Our target was a short-chain dehydrogenase/reductase from the Terrabacteria group, possibly a single domain of it: MTKTILITGTSSGLGKGTARLFAHEGWNVVATMRRPEEERDLVQLPNVLVTRLDVQDRVSIVSAIEAAIARFERIDAVFKVVRRQ

Our starting binder was this nanobody, numbered sequentially along its chain: QVQLVESGGGLVQAGGSLRLSCAASGRTSSILAMGWFRQAQGKEREFVATIILFFGVTYYTNSVKGRFTISRDDATNTVYLQMNSLKPEDTAIYYCAALPGRSRLSSVKSSGYDYWGQGTQVTVSS

Folding the sequences together gives this model.
């Protein structure tokens, strides 16, 4: 089975680059961000689910996990991108 | 592939406290969430609390908010349910449950978790 990774903070920078890398390496990727509707690049990838996750919105965390399981049936890894202040 | 063992149940007077423990063993590295459910005599099993392990985020049913706290020991795969200000309506068998990374569950608050403990009785006398 194809492995699935969920990555936070994927709208730019390290998070976006990490999402692209895992997708290129054959993983299913749950690319999460605060405003998924603004994402234009990652949505072009067939094995990437772009969905909302705001660490300050507890409902969004559960929703992202549930969307990931609904789409890919598994989460094998979670990568939390540390934001620079 | 995950085994769950609850402990800490017992008899307590209303207003009292108990702390339940749930130790997970087996293939624990892929557990996404652990939670507590309870079943009173003659009733269906109901959600009590859950913790999303990767994020440390917790959820509670409304009737226990402010009285119960779910927590996790980061050094072990053990979750706890601290139950304060206990009421007779809290009397039930309390079950620990685990949601693995591979699941078809539609909600983390649903009683459709994949792995379950045997349960521990909590009895609150008035």
């Amino acid at each position: 089975m194809t492995k699935t990774i969920l990555i936070t903070g994927t709208s730019s920078g390290l998070g976006k680059g990490t999402a692209r890398l895992f997708a290129h390496e054959g993983w299913n990727v749950v690319a999460t961000m605060r405003r998924p509707e603004e994402e234009r690049d990652l949505v072009q990838l067939p094995n990437v689910l772009v969905t909302r996750l705001d660490v300050q919105d507890r409902v969004s965390i559960v929703s992202a996990i549930e969307a990931a399981i609904a789409r890919f049936e598994r989460i094998d890894a979670v990568f939390k991108v540390v934001r620079r202040q | 592939q995950v085994q769950l063992v609850e402990s800490g149940g017992g008899l307590v007077q209303a207003g009292g406290s108990l702390r339940l423990s749930c130790a997970a063993s087996g293939r624990t590295s892929s557990i996404l969430a652990m939670g507590w459910f309870r079943q009173a005599q003659g009733k269906e099993r109901e959600f009590v609390a859950t913790i999303i392990l990767f994020f440390g985020v917790t959820y509670y049913t409304n009737s226990v908010k402010g009285r119960f706290t779910i927590s996790r020991d980061d050094a072990t795969n053990t979750v706890y349910l601290q139950m304060n200000s206990l009421k007779p309506e809290d009397t039930a068998i309390y079950y620990c449950a685990a949601l693995p990374g591979r699941s078809r569950l539609s909600s983390v608050k649903s009683s459709g978790y994949d792995y379950w403990g045997q349960g521990t009785q909590v009895t609150v006398s008035s």

Every structure and effect that follows came from a prediction model, not from measurement, and real binding may differ.

We began with K109F, in the binder's CDR3, where the lysine had no steady contact with the target. Relative to the starting design, our first template, the swap was predicted to be detrimental to binding. The mutant could not be placed on the target with confidence, so no contacts explained the loss.

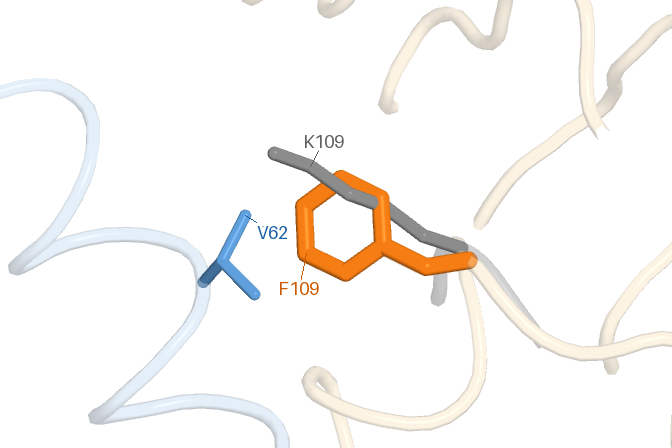
K109F is overlaid on the earlier design's pose beside target V62, with the old side chain gray, the new one orange and target residues blue. Here and below, any dashes link polar atoms that lie close in one sampled model; only those that persist from model to model count as bonds in the text.

Next came G101S, also in CDR3, where the glycine's backbone hydrogen-bonded to the backbone of target I75. This mutant underperformed the template in predicted binding. Its position on the target was again uncertain, leaving the cause open.

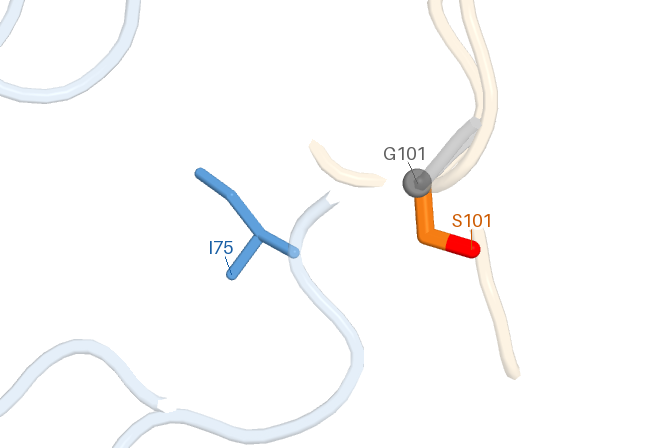
G101S is shown with target I75.

Then we combined L105K, V108I and K109F in CDR3. L105 only grazed target I69, and neither V108 nor K109 had a steady partner. Under these swaps the modelled interface became stronger, and the mutant became the template. K105 still only grazed I69, but I108 packed against target V62 and I65 and made a backbone hydrogen bond to E66, while F109 also lay against V62. Covering this hydrophobic face of the target's helix probably helped, though no single swap could claim the credit, and K109F alone had lost.

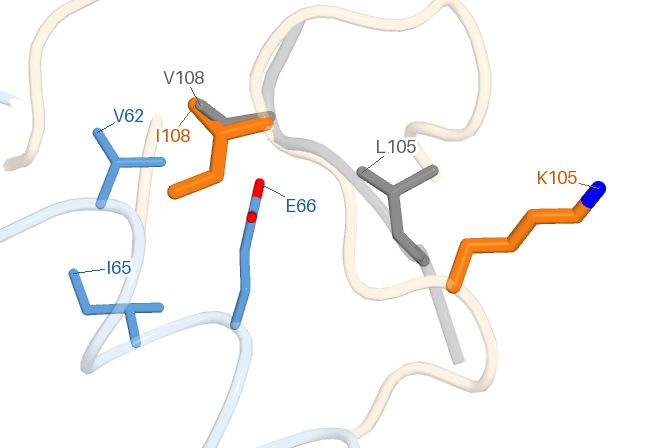
V108I and L105K are shown with target V62, I65 and E66.

The next mutant carried L32M in CDR1, F54M in CDR2 and S106K in CDR3. L32 had rested on target I75 and F54 on V78, while S106 brushed E66, I69 and A70. The computed verdict was a loss. Both methionines kept those partners, M32 also reached target I65, and K106 merely brushed E66. But binder F55 lost target T8 and binder I108 lost I65, suggesting that the swaps unsettled the packing around them.

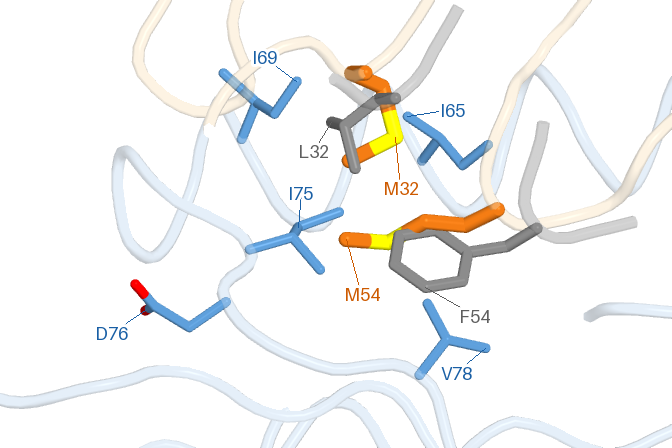
L32M and F54M are shown with target I65, I69, I75, D76 and V78.

We tried F55M, T58W and F109V together. F55, in CDR2, nestled among target T8, L53, I61, I65, V78 and K80; binder T58 made a backbone hydrogen bond to target R58; and F109 covered V62. Binding dropped sharply, per the model, and no reliable pose emerged. Removing an aromatic ring from such a hydrophobic pocket was a plausible cause, but the other swaps could have contributed.

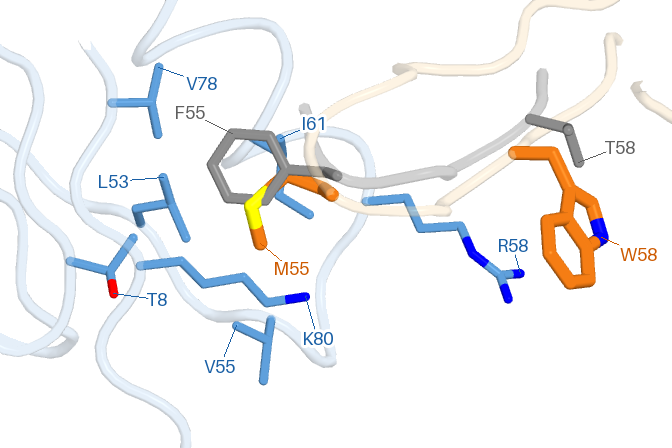
F55M and T58W are shown with target T8, L53, V55, R58, I61, V78 and K80.

V57I added a single carbon to a CDR2 side chain that packed against target R58 and I61. Relative to the template, it was predicted to harm binding. Although larger, the isoleucine made only glancing contact with those residues, so valine's shape apparently fitted the spot better.

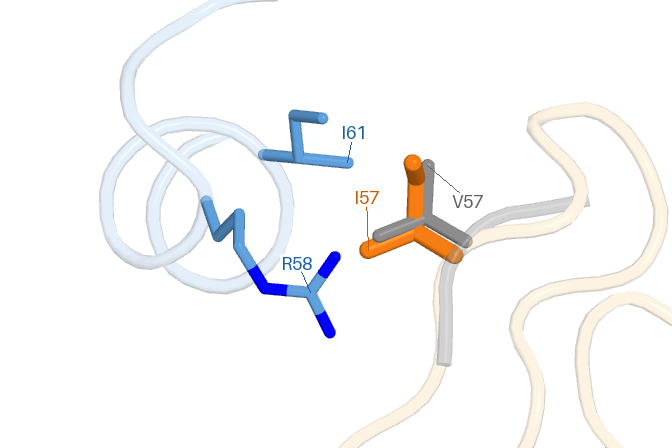
V57I is shown with target R58 and I61.

V57T came with R102Y and S103R. Besides V57's contacts with target R58 and I61, these involved R102, which lay against target R74 despite their like charges, and S103, which skimmed I69 and E73. This mutant fell short of the template in predicted binding. Y102 stayed against R74 without the repulsion, R103 gained a salt bridge and a backbone hydrogen bond with E73, and binder S107 bonded to target E66. However, T57 kept only I61, and binder I108 slipped off I65. The polar gains may not have repaid the lost packing.

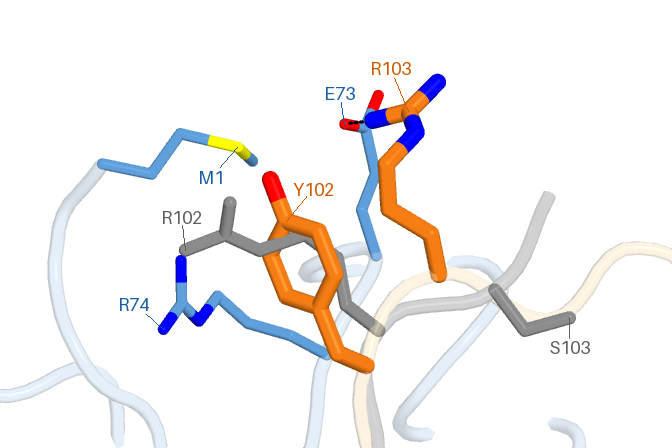
R102Y and S103R are shown with target M1, E73 and R74.

L32W put a tryptophan where the CDR1 leucine had rested on target I75. Under this swap the modelled interface became weaker. The ring lay on target I65 and I69 instead, and binder R102, I108 and F109 lost their packing on R74, I65 and V62, respectively. Its bulk probably pushed CDR3 out of place.

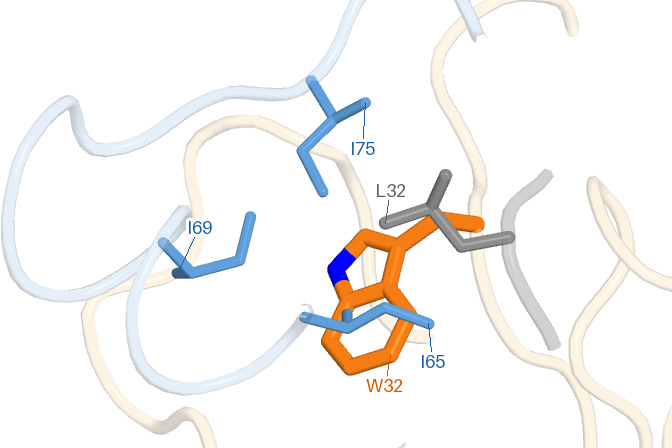
L32W is shown with target I65, I69 and I75.

With I108Q we replaced the isoleucine that packed on target V62 and I65 and bonded through its backbone to E66. The prediction came back as a loss. The glutamine found no steady partner, binder L32 moved from target I75 to I65, and binder Y59 lost its hold on target R58. A polar amide seemed poorly suited to this hydrophobic patch, and the pose appeared to shift in response.

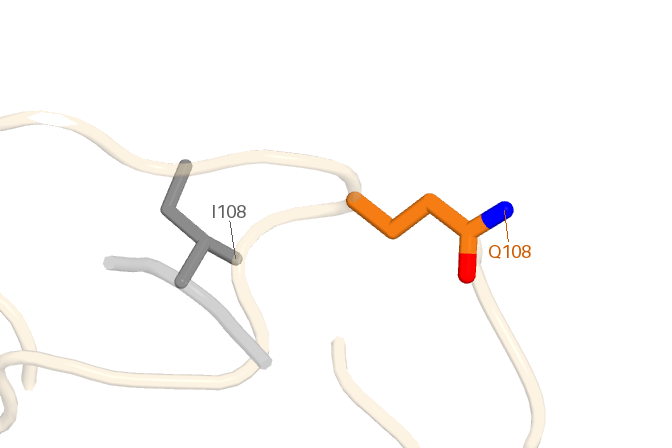
I108Q is shown with the old binder overlaid on the new pose, with no target residue near enough to draw.

We then tried S103T, S107T and F109Y, each a small addition. S103 had skimmed target I69 and E73, S107 had skimmed E66, and F109 had packed on V62. Predicted binding fell. T103 stayed peripheral, T107 had no steady contact, and Y109 left V62 and only grazed E66. Binder R102 gained a salt bridge with target D76, which perhaps could not make up for the lost packing on V62.

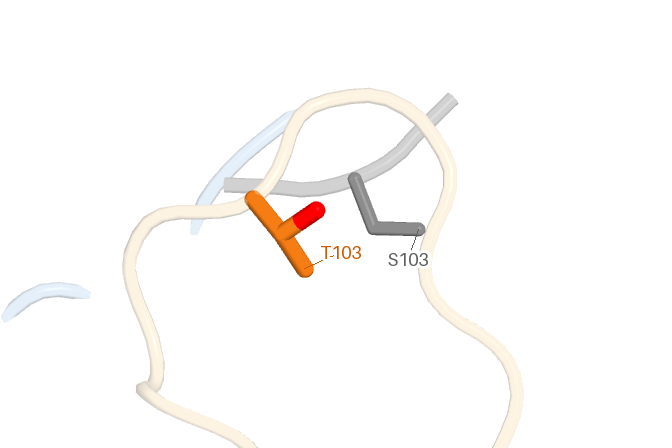
S103T is shown, with no target residue near enough to draw.

Another mutant joined F54L, G101D and F109I. The phenylalanines had packed on target V78 and V62, respectively, and G101 had paired with the backbone of I75. Relative to the template, the set was predicted to be strongly detrimental. No dependable pose was found, so we could not tell the effect of removing the rings from that of adding a charge.

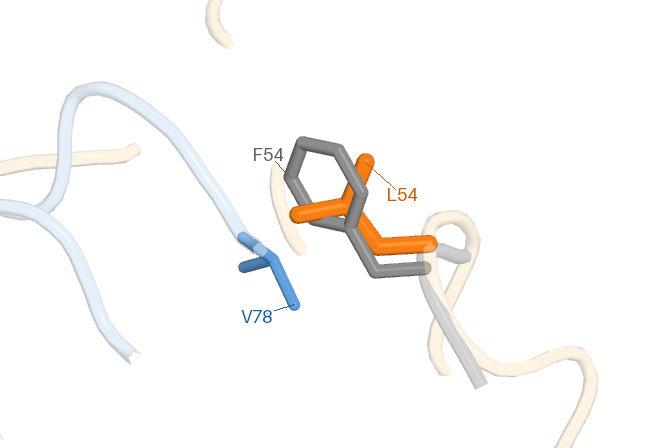
F54L is overlaid on the earlier design's pose beside target V78.

T58V was paired with G101S. Binder T58 and G101 both bonded through their backbones, to target R58 and I75, respectively. This mutant outperformed the template in predicted binding and replaced it. Both hydrogen bonds survived, so the contacts did not explain the gain. G101S alone had hurt the starting design, so either T58V carried the pair or the serine's effect depended on its surroundings.

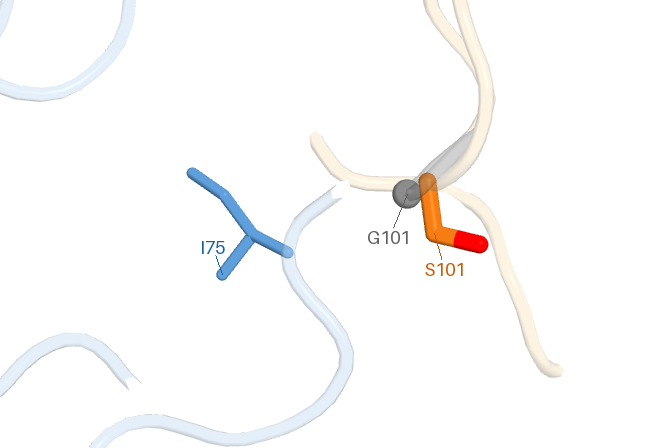
G101S is shown beside target I75.

From there we made V58Y, R102T and I108T. Binder V58 held the backbone bond to target R58, R102 lay against target M1 and R74, and I108 packed on V62, I65 and E66. Under these swaps the modelled interface became much weaker, with no trustworthy pose. A smaller, more polar residue at 108 might have covered the helix poorly, but that swap was not isolated.

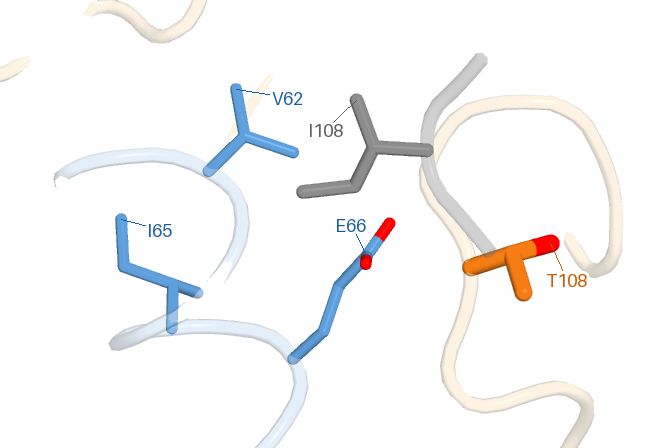
I108T is shown with target V62, I65 and E66.

S111G removed the side chain of a CDR3 serine that had no steady contact with the target. The computed verdict was a large gain, and this mutant became the template. The glycine made no steady contact either, but binder R104 now packed against target E73 and formed a salt bridge with it. Glycine allows backbone angles that other residues disfavor, which may have let the loop settle more snugly.

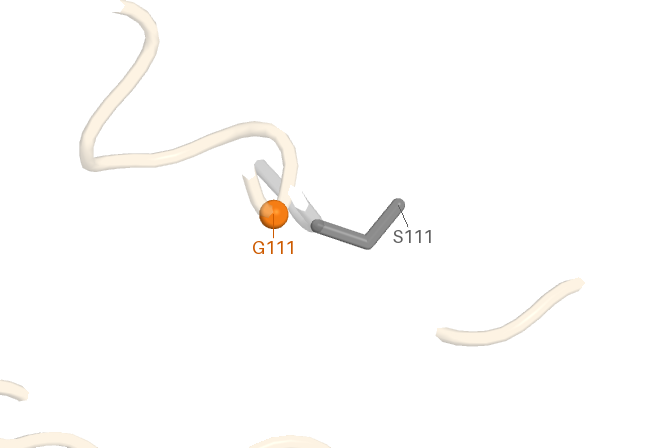
S111G is shown, with no target residue near enough to draw.

We tried Y59Q, S103T and I108L. Y59, in CDR2, packed on target R58 and V62 and bonded to the R58 backbone; S103 now paired with the backbone of E73; and I108 covered V62, I65 and E66. Binding dropped steeply, per the model. Q59 only brushed R58, and L108 kept E66 alone. T103 retained the backbone bond and reached I69, but binder R104 lost its salt bridge and binder S106 came away from target E66 and I69. Thinner coverage of the helix was the likely cost, however it was shared among the swaps.

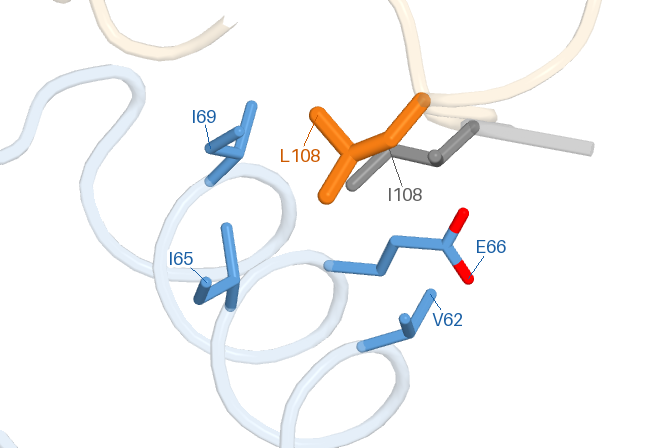
I108L is shown with target V62, I65, E66 and I69.

S107N changed a CDR3 serine that just grazed target E66. It was predicted to be about neutral for binding, and we kept the template. The asparagine grazed E66 too, suggesting that this edge position had room for either small polar residue. Binder I108 lost target I65, so that contact alone was apparently not decisive.

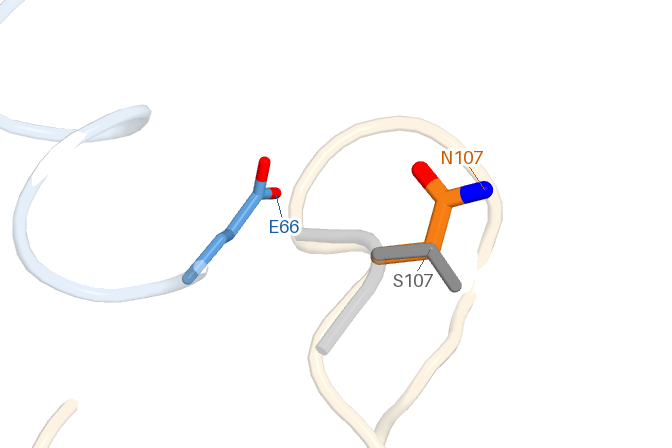
S107N is shown with target E66.

S103N made the same substitution at the serine whose backbone paired with target E73. This mutant fell far below the template in predicted binding. The asparagine kept the backbone bond and added packing on target I69, so the contacts gave no clear explanation. A larger polar group may have sat awkwardly against that isoleucine; every mutant that enlarged position 103 had lost.

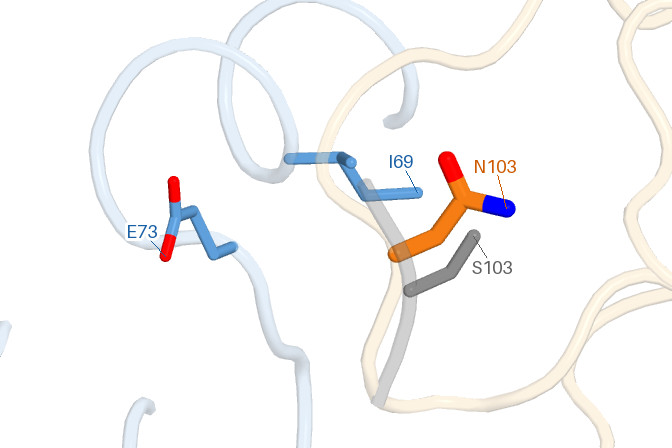
S103N is shown with target I69 and E73.

We also combined S101M, R102F and K105V. S101 paired with the backbone of target I75, R102 lay against R74, and K105 grazed I69. Under these swaps the modelled interface became far weaker, and the binder could not be confidently placed. Making this stretch more hydrophobic may have changed how the loop folded, but there were no contacts to test that idea.

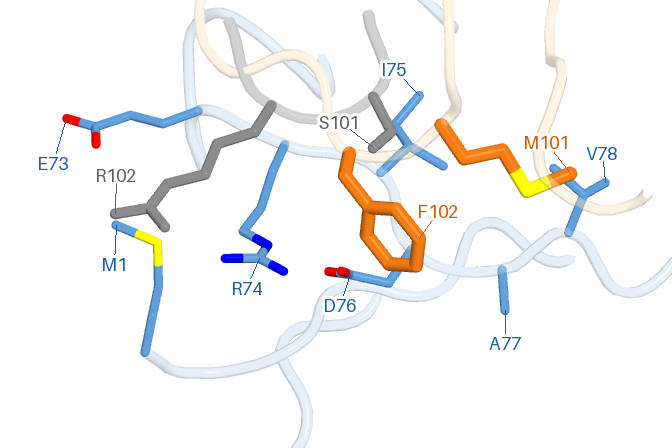
S101M and R102F are shown with target M1, E73, R74, I75, D76, A77 and V78.

The best design overall was therefore the S111G mutant, carrying T58V, G101S, L105K, V108I, K109F and S111G. It had a confidently modelled interface and was predicted to bind far better than the starting design.

Its sequence was: QVQLVESGGGLVQAGGSLRLSCAASGRTSSILAMGWFRQAQGKEREFVATIILFFGVVYYTNSVKGRFTISRDDATNTVYLQMNSLKPEDTAIYYCAALPSRSRKSSIFSGGYDYWGQGTQVTVSS

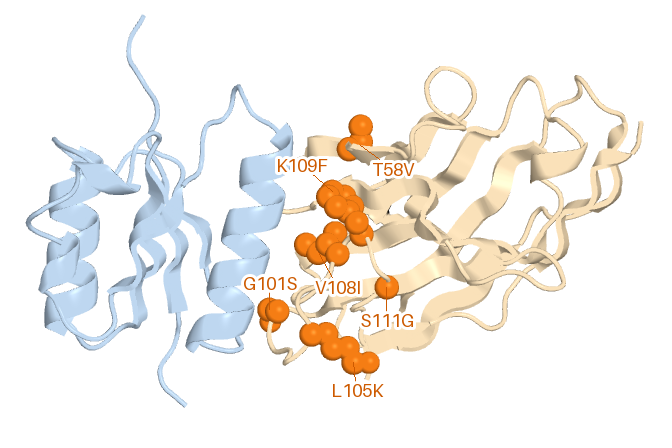
The whole final complex is shown with the target pale blue, the binder pale orange and the side chains that differ from the start as orange spheres.

So what did this target want? The predictions favored hydrophobic coverage of its helix and neighboring strands. In the best design, binder F55 filled the pocket around target T8, L53, I61, I65 and V78, with F54 on A77 and V78, although neither ring was swapped alone. Single swaps supported keeping valine at binder 57, against target I61; leucine rather than tryptophan at 32, against I69 and I75; and isoleucine rather than glutamine at 108, against V62 and I65. The aromatic binder residues Y59 and F109 added cover over V62.

Along the target's loop, the predictions favored small residues at binder 101 and 103, whose backbones paired with I75 and E73, and a glycine at 111, which brought with it the salt bridge from binder R104 to E73. They argued against extra bulk at binder 32, 57 and 103, against polar side chains at 108, and against giving up hydrophobic packing for new salt bridges.